Editing a minibinder against maltose O-acetyltransferase

The target is maltose O-acetyltransferase from the Terrabacteria group, possibly a single domain of it: MVEIGNNVQIPDGVTILTHGYDWSVLKGVYGNVMGSAGHVKIGNNVFIGMNSTILKGTTIGDNVIIGANSLVNKDIPSNTVVAGDPARIIMDLDTYFHKRLDVQLKEAKELVISYYEYYGEIPSKAVLSEFFWLFTDSKDNKILPKKWNETMHLVNNYNQSFKKWKESKPKFKNYDDFINWCLDDK

The starting binder has 69 residues: EQHLEAGDYTVPIRVKEGDEERIVQADARLEESVTLAPGEPVTVTVPLRHGDNDNSFRLVVSPADLRPQ

A model of the two together, with the target as the first chain:
């Protein structure tokens, strides 16, 4: 039996086992008839990286990120980031969140610079749909552009995301201020 | 030995929708016909549609868990 909670993202190449066949070797050596079956339970708010394998009898908790090409051979506690073969806890989810938050500005600047170098053009607001909160105040926008609205509605929690946007202050006054900062060769 | 024809099957999966849990008969595709030894599990592909995504995962189950469509 497989149990899958809410908001579970499973990209291509993931394999989930509820049965095994290694008991056939034990039957060959010892004679005993055996079996290999186990339930897999996946909690809420889980991302399983591509090409990962989930072995039978494992429970994955809530709010878990599993890295690509991981082998999950034992239970994974809630609120963790795990990776590897076999999978091991890399860090708790809150630590990972802050690490990702700390690099958002750098990654946004690199996107703008790289876009300009490759296309000779400044990236549009649509290209910056994951970073608009850096330069757009929630007070100034009652109706979001389509691409920004799609981002806000991911995982069906718009109200929570809007509250977080409202609580943060944009680092830049507007789109132009952000672009000028990115391309300023200081 | 057990022979399974390639094609469409269903497999039971317990899912949560909000606070409710239910067992759904999920689509499961056997990509190629296979002959299984006694007790040997089978690999099927289960589609997982979410918005515009066309993802799938492989599920290794007992043949007893499959129902032909």
């Amino acid at each position: 039996m497989v149990e899958i909670g809410n908001n579970v993202q499973i990209p291509d190449g993931v394999t989930i086992l509820t049965h095994g066949y290694d008991w056939s070797v034990l039957k060959g050596v010892y004679g005993n008839v055996m079996g290999s079956a186990g339930h897999v339970k996946i909690g809420n708010n889980v991302f399983i990286g591509m090409n990962s394998t989930i072995l039978k009898g494992t429970t994955i908790g809530d709010n878990v990120i599993i890295g690509a090409n991981s082998l999950v051979n034992k239970d994974i506690p809630s609120n963790t980031v795990v990776a590897g073969d076999p999978a091991r806890i890399i860090m708790d989810l809150d630590t990972y969140f802050h690490k990702r938050l700390d690099v958002q500005l750098k990654e946004a600047k690199e996107l703008v610079i790289s876009y300009y170098e490759y296309y000779g053009e400044i990236p549009s607001k649509a290209v910056l749909s994951e970073f608009f909160w850096l330069f757009t105040d929630s007070k100034d926008n009652k109706i979001l552009p389509k691409k920004w609205n799609e981002t806000m509605h991911l995982v069906n929690n718009y109200n929570q995301s809007f509250k977080k946007w409202k609580e943060s202050k944009p680092k830049f006054k507007n789109y132009d201020d952000f672009i000028n900062w990115c391309l300023d060769d200081k | 030995e057990q022979h399974l024809e390639a094609g469409d099957y269903t497999v039971p999966i317990r899912v949560k929708e909000g606070d409710e849990e239910r067992i759904v008969q999920a689509d499961a595709r056997l990509e190629e016909s296979v002959t299984l030894a006694p007790g040997e599990p089978v690999t099927v592909t289960v589609p997982l549609r979410h918005g515009d995504n066309d993802n799938s995962f492989r599920l290794v189950v007992s043949p007893a868990d499959l129902r032909p469509q």

The site lies mostly in the target's first two dozen residues, where short strands and loops offer backbone hydrogen bonds and the nonpolar side chains of Val2, Ile4, Ile10, Val14 and Ile16. One binder strand, around Arg14, pairs with target Val2 and Ile4. Another, around Arg58, runs along target Val14 to Thr18, while a binder loop meets target His19 and Tyr21.

All structures and binding changes here are computed by a model, and none is measured. Each design is compared with the current lead, initially the starting binder, and edits always refer to binder positions.

Problem: If we swap valine 60 to serine, does the binder hold the target any differently?

Solution: Yes, its predicted hold weakens. Serine keeps valine's hydrogen bonds to target Ile16 and Thr18 and its contact with Leu17, though binder Arg58 loses a hydrogen bond to target Thr15. Valine's branched, nonpolar side chain probably suits this strand better.

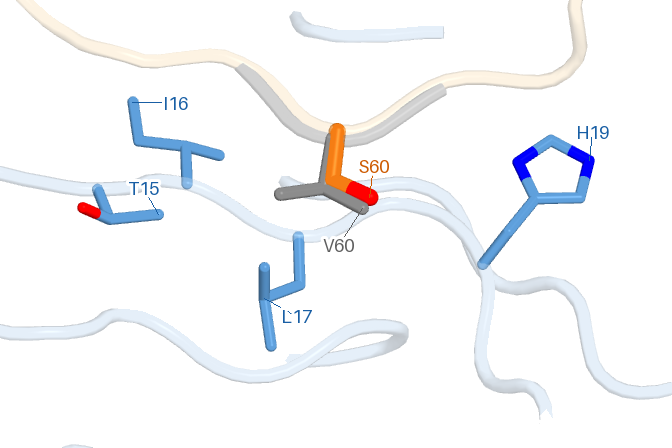
Valine 60 to serine, with the old side chain gray, the new one orange, and target Thr15, Ile16, Leu17 and His19 blue. Each close-up shows one of several predicted models, with close polar atoms joined by dashes; only those that persist from model to model count as bonds in the text.

Problem: Does changing isoleucine 23 to valine, glycine 39 to methionine and arginine 58 to proline hurt binding?

Solution: Yes, predicted binding suffers badly, and the model cannot place the binder reliably. Ile23 and Gly39 only graze the target, whereas Arg58 pairs with the backbone of target Val14 and Ile16. Proline lacks the amide hydrogen this pairing needs, making it the likeliest culprit.

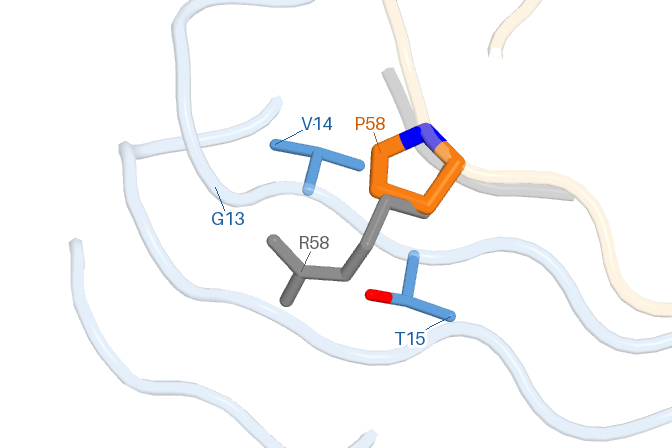
Arginine 58 to proline, beside target Gly13, Val14 and Thr15.

Problem: With valine 15 to tryptophan and leucine 48 to alanine, is the complex more or less stable?

Solution: More stable, the model predicts, and this design becomes the current lead. Tryptophan rests against target Ile4, which valine only brushes, while alanine gives up most of leucine's contact with target Ile10. Covering Ile4 may outweigh that loss, but the edits arrive together.

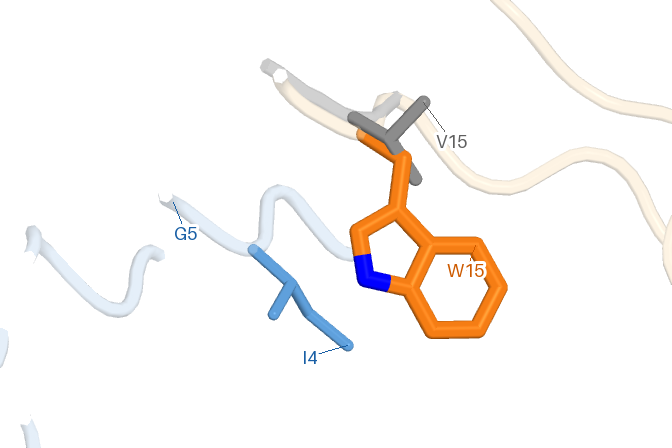
Valine 15 to tryptophan, beside target Ile4 and Gly5.

Problem: What is the effect of proline 38 to isoleucine with phenylalanine 57 to methionine?

Solution: Unfavourable: predicted binding suffers. Position 38 stays at the fringe of target Tyr21 and Trp23. Phe57 spans target Ile10, Val14 and Ile16, but methionine keeps only Ile10, suggesting that a broad ring covers this nonpolar patch better than a flexible chain.

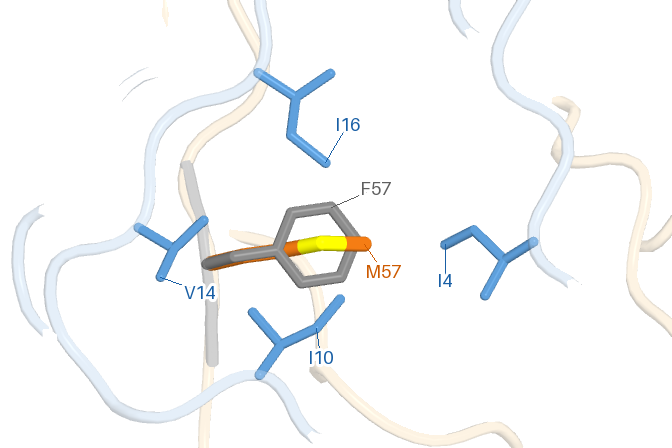
Phenylalanine 57 to methionine, among target Ile4, Ile10, Val14 and Ile16.

Problem: What's the verdict on glycine 18 to lysine, glutamate 40 to glutamine and leucine 59 to asparagine?

Solution: Strongly unfavourable, with much weaker predicted binding. Positions 18 and 40 keep their contacts with target Asn6 and Tyr21. Asparagine trades leucine's nonpolar contact with target Ile16 for a hydrogen bond to its backbone, plausibly a poor exchange, though losing a flexible loop glycine could also matter.

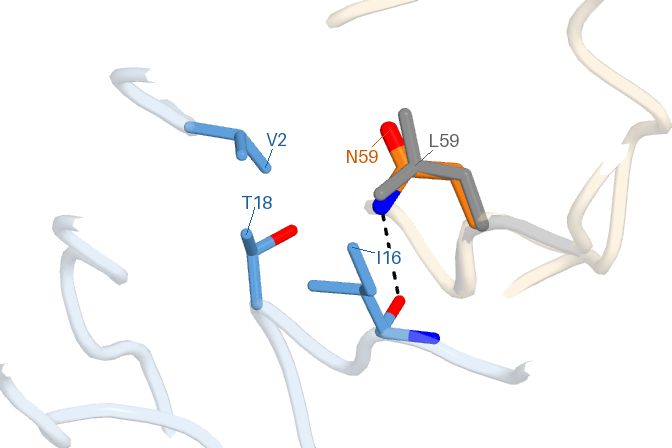
Leucine 59 to asparagine, beside target Val2, Ile16 and Thr18.

Problem: Do arginine 14 to methionine, aspartate 52 to serine and arginine 58 to glutamine change the binder's grip?

Solution: Yes, the modelled grip loosens. Both former arginine positions keep their backbone pairing, and Gln58 still hydrogen bonds to target Thr15. Ser52 drops faint contacts with target Gln9 and Leu154. Removing positive charge may cost something, particularly at position 14 beside target Glu3.

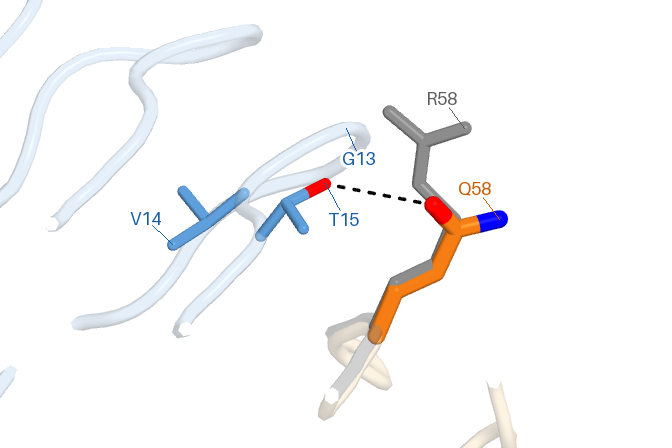
Arginine 58 to glutamine, beside target Gly13, Val14 and Thr15.

Problem: Does combining tryptophan 15 to valine, proline 47 to serine and valine 61 to isoleucine hurt binding?

Solution: No, it is predicted to help, and this becomes the current lead, with Ala48 retained. Position 15 retreats from target Ile4, which binder His50 now meets, and binder Asn55 gains hydrogen bonds to the backbone of target Val8 and Ile10. Ser47 makes no lasting target contact, and Ile61, like valine, only skims target Thr18 and His19. The benefit looks indirect, perhaps from removing a strand proline, but no edit is isolated.

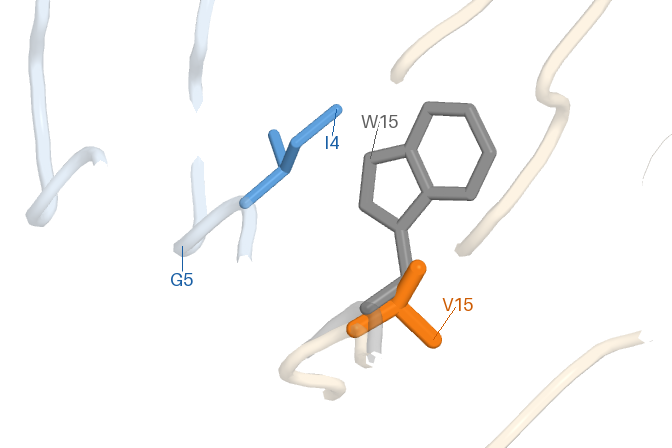
Tryptophan 15 to valine, beside target Ile4 and Gly5.

Problem: Would glutamate 21 to arginine, aspartate 52 to phenylalanine and leucine 59 to tryptophan make the complex more or less stable?

Solution: Less stable, by prediction. Arg21 turns a like-charge encounter with target Glu3 into a salt bridge, and Phe52 stays against target Asn156. Tryptophan reaches target Met1, Val2 and Thr18 but leaves Ile16, and binder Gly18 loses its hydrogen bond to target Asn6. The new contacts apparently fail to cover the losses.

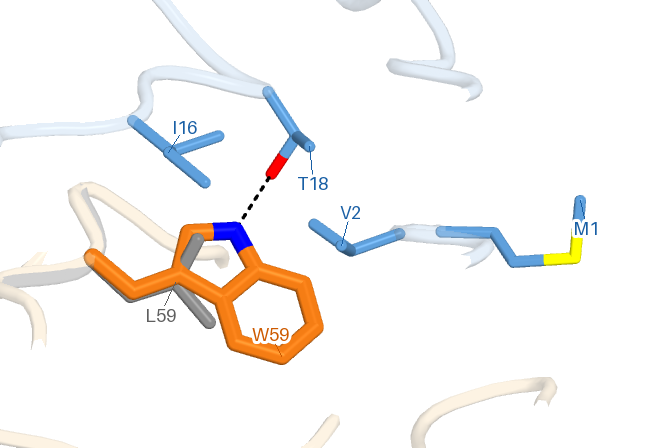
Leucine 59 to tryptophan, among target Met1, Val2, Ile16 and Thr18.

Problem: How do glutamate 40 to lysine, asparagine 55 to phenylalanine and isoleucine 61 to phenylalanine affect binding?

Solution: Very unfavourably: computed binding falls sharply. Positions 40 and 61 keep much the same contacts. Phe55 lies against target Ile4 and Ile10 but cannot make asparagine's hydrogen bonds to the backbone of Val8 and Ile10. Binder His50 and Phe57 both lose target Ile4, so the new ring may also crowd its neighbours.

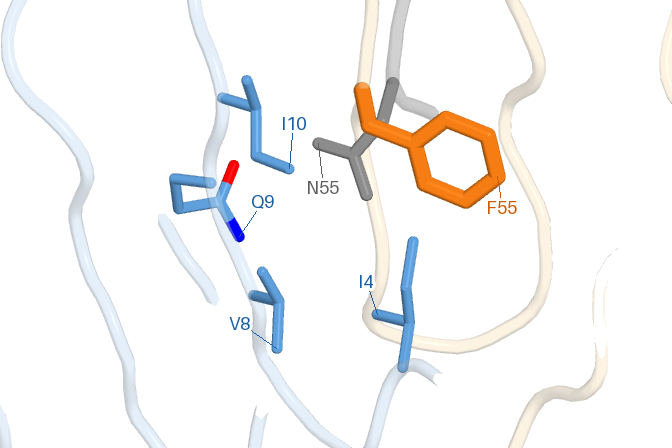
Asparagine 55 to phenylalanine, among target Ile4, Val8, Gln9 and Ile10.

Problem: What's the verdict on arginine 14 to glutamine, proline 41 to phenylalanine and arginine 58 to lysine?

Solution: Unfavourable, with a large predicted loss. Neutral glutamine forfeits the salt bridge to target Glu3. Phe41 and Lys58 preserve their predecessors' contacts, yet binder Val60 and Ser62 lose hydrogen bonds to target His19. Either loss could contribute.

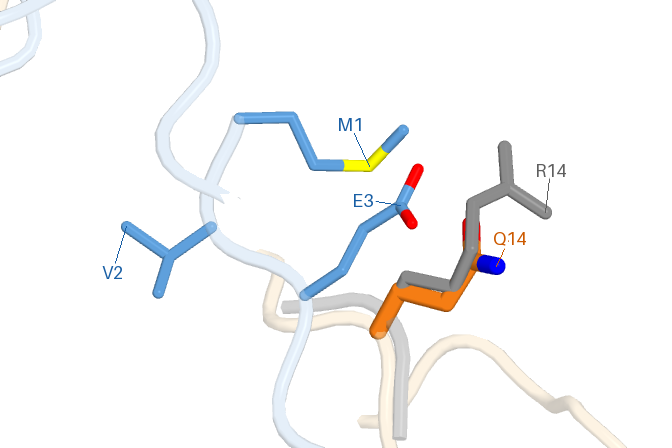
Arginine 14 to glutamine, beside target Met1, Val2 and Glu3.

Problem: If we swap leucine 59 to valine, does the binder hold on any differently?

Solution: Yes, it is expected to hold less well. Leucine sits against target Ile16, while the shorter valine only brushes Val2, Ile16 and Thr18. With this edit made alone, reaching Ile16 looks important.

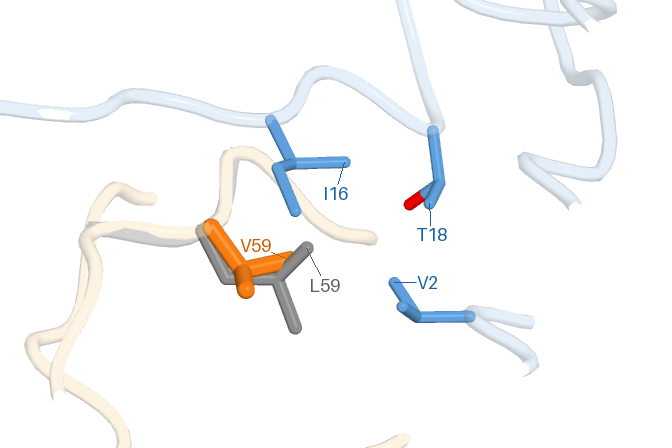
Leucine 59 to valine, beside target Val2, Ile16 and Thr18.

Problem: Does asparagine 53 to glutamine with phenylalanine 57 to valine hurt binding?

Solution: Yes, it hurts predicted binding greatly. Asn53 hydrogen bonds to the backbone of target Gly5, Asn7 and Val8, but the longer glutamine finds no stable contact. Val57 keeps target Ile10 and Ile16 and loses Ile4. A polar anchor and nonpolar coverage go together, so the blame may be shared.

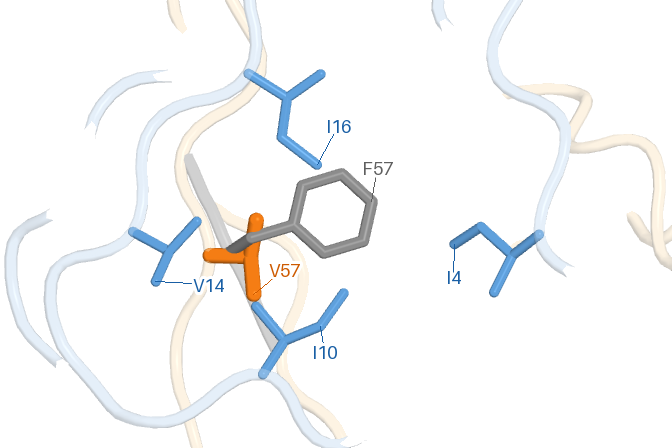
Phenylalanine 57 to valine, among target Ile4, Ile10, Val14 and Ile16.

Problem: With isoleucine 61 to proline, serine 62 to proline and aspartate 65 to glutamate, is the complex more or less stable?

Solution: Less stable in the model. Positions 61 and 65 remain peripheral. Pro62 still touches target His19 but loses serine's backbone hydrogen bond to it, and binder Val60 loses one to target Thr18. Consecutive prolines probably distort the end of this strand.

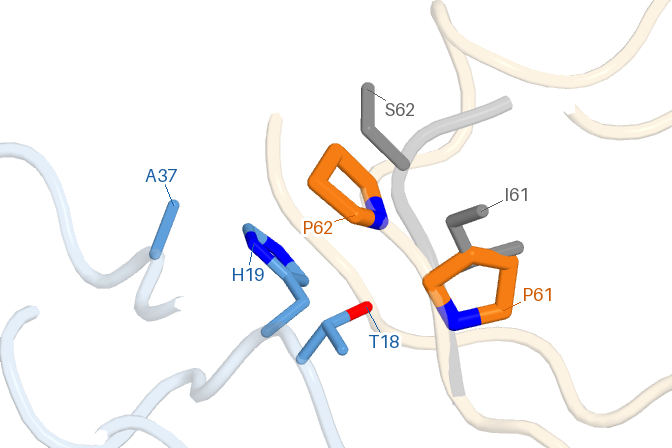
Serine 62 to proline and isoleucine 61 to proline, near target Thr18, His19 and Ala37.

Problem: What is the effect of alanine 48 to leucine?

Solution: Favourable: predicted binding improves, and this becomes the current lead. Alanine has no lasting target contact, and the restored leucine only grazes target Ile4. Binder Phe57 gains target Val14 while binder His50 leaves Ile4, so leucine may help by positioning its neighbours. Alanine's earlier success may have owed more to the accompanying tryptophan.

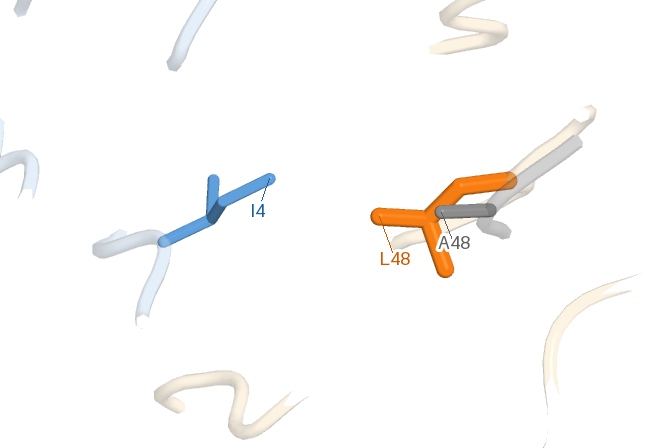
Alanine 48 to leucine, near target Ile4.

Problem: What's the verdict on proline 41 to leucine?

Solution: Unfavourable, with weaker predicted binding. Proline rests against target Tyr21, while leucine shifts to His19 and Gly20, and binder Val60 loses its backbone pairing with target His19. Proline's rigid ring may keep this loop in a shape that allows that pairing.

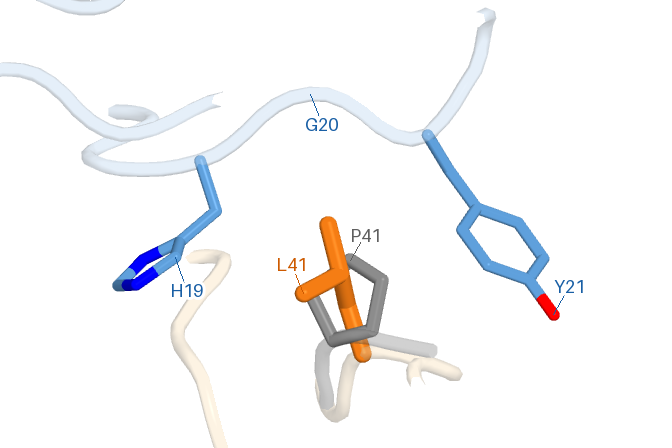
Proline 41 to leucine, beside target His19, Gly20 and Tyr21.

Problem: If we swap alanine 37 to arginine, does the binder's hold change?

Solution: Not really; the prediction is about the same, and the lead keeps alanine. Both residues merely brush target Tyr21, so the long, charged side chain probably points toward solvent.

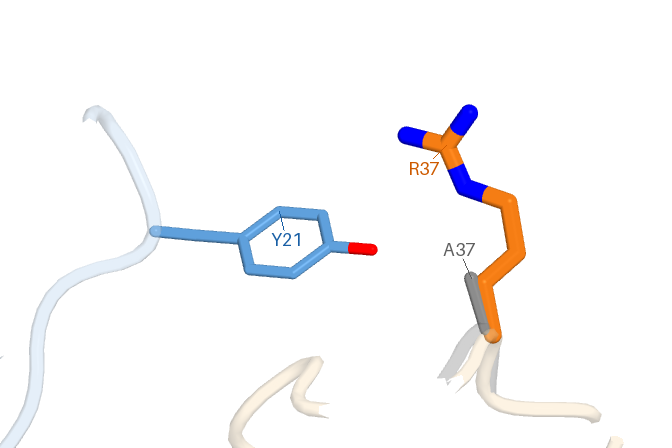
Alanine 37 to arginine, near target Tyr21.

Problem: Does proline 41 to glutamate with asparagine 53 to glutamate hurt binding?

Solution: Yes, predicted binding drops steeply. Asn53 only lightly touches target Asn7 to Gln9 in this lead, and its replacement gains hydrogen bonds to target Gln9 and Asn156. However, Glu41 leaves target Tyr21 for Gly20, and binder Val60 again loses its pairing with target His19. That echoes the leucine result, though the added negative charges may also contribute.

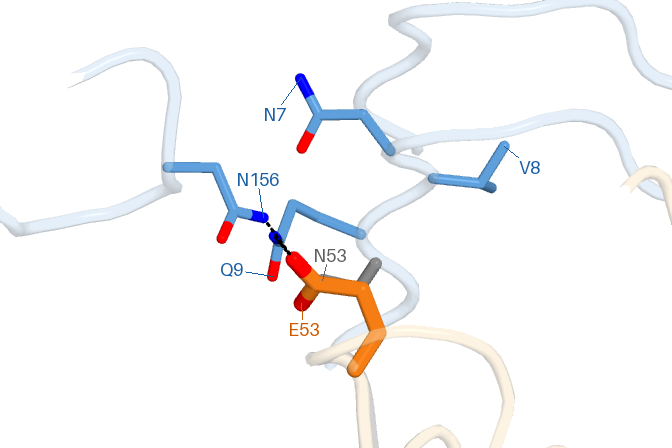
Asparagine 53 to glutamate, near target Asn7, Val8, Gln9 and Asn156.

Problem: Would leucine 59 to tyrosine make the complex more or less stable?

Solution: About equally stable, as computed, so leucine stays. Tyrosine keeps target Ile16, reaches Val2 and Thr18, and hydrogen bonds to the Val2 backbone. The extras bring no clear gain, but it is the only replacement here that retains firm nonpolar contact with Ile16, which may explain why it is tolerated.

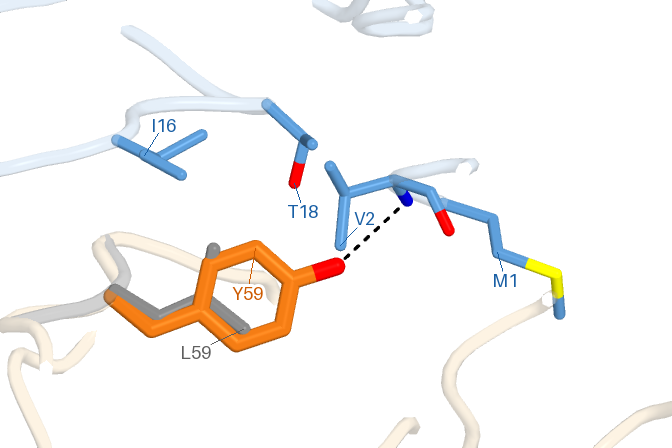
Leucine 59 to tyrosine, among target Met1, Val2, Ile16 and Thr18.

The best design overall is the lead made by restoring Leu48: EQHLEAGDYTVPIRVKEGDEERIVQADARLEESVTLAPGEPVTVTVSLRHGDNDNSFRLVISPADLRPQ

It differs from the start only by proline 47 to serine and valine 61 to isoleucine, yet its predicted binding is far better and its interface is modelled with confidence. Neither residue makes much target contact, so they probably act through the binder's shape.

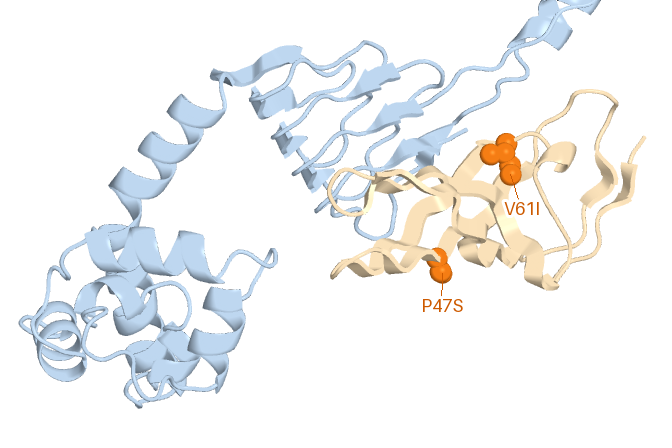
The final complex, with the target pale blue, the binder pale orange and the side chains that differ from the start as orange spheres.

For this target, the predictions favor intact backbone pairing: binder Arg14 and Lys16 with target Val2 and Ile4, and binder Arg58 and Val60 along target Val14 to His19, with Ser62 finishing the strand. For nonpolar support, they favor phenylalanine at 57 across target Ile4, Ile10, Val14 and Ile16, leucine or tyrosine at 59 to reach Ile16, leucine at 48, valine at 60 and proline at 41 by target Tyr21. With less certainty, since these changed only in combination, they favor arginine at 14 opposite target Glu3 and asparagines at 53 and 55 beside the target loop from Asn7 to Ile10.

The predictions argue against prolines at 58, 61 or 62, smaller side chains at 57 and 59, and trading established backbone hydrogen bonds for new side-chain contacts.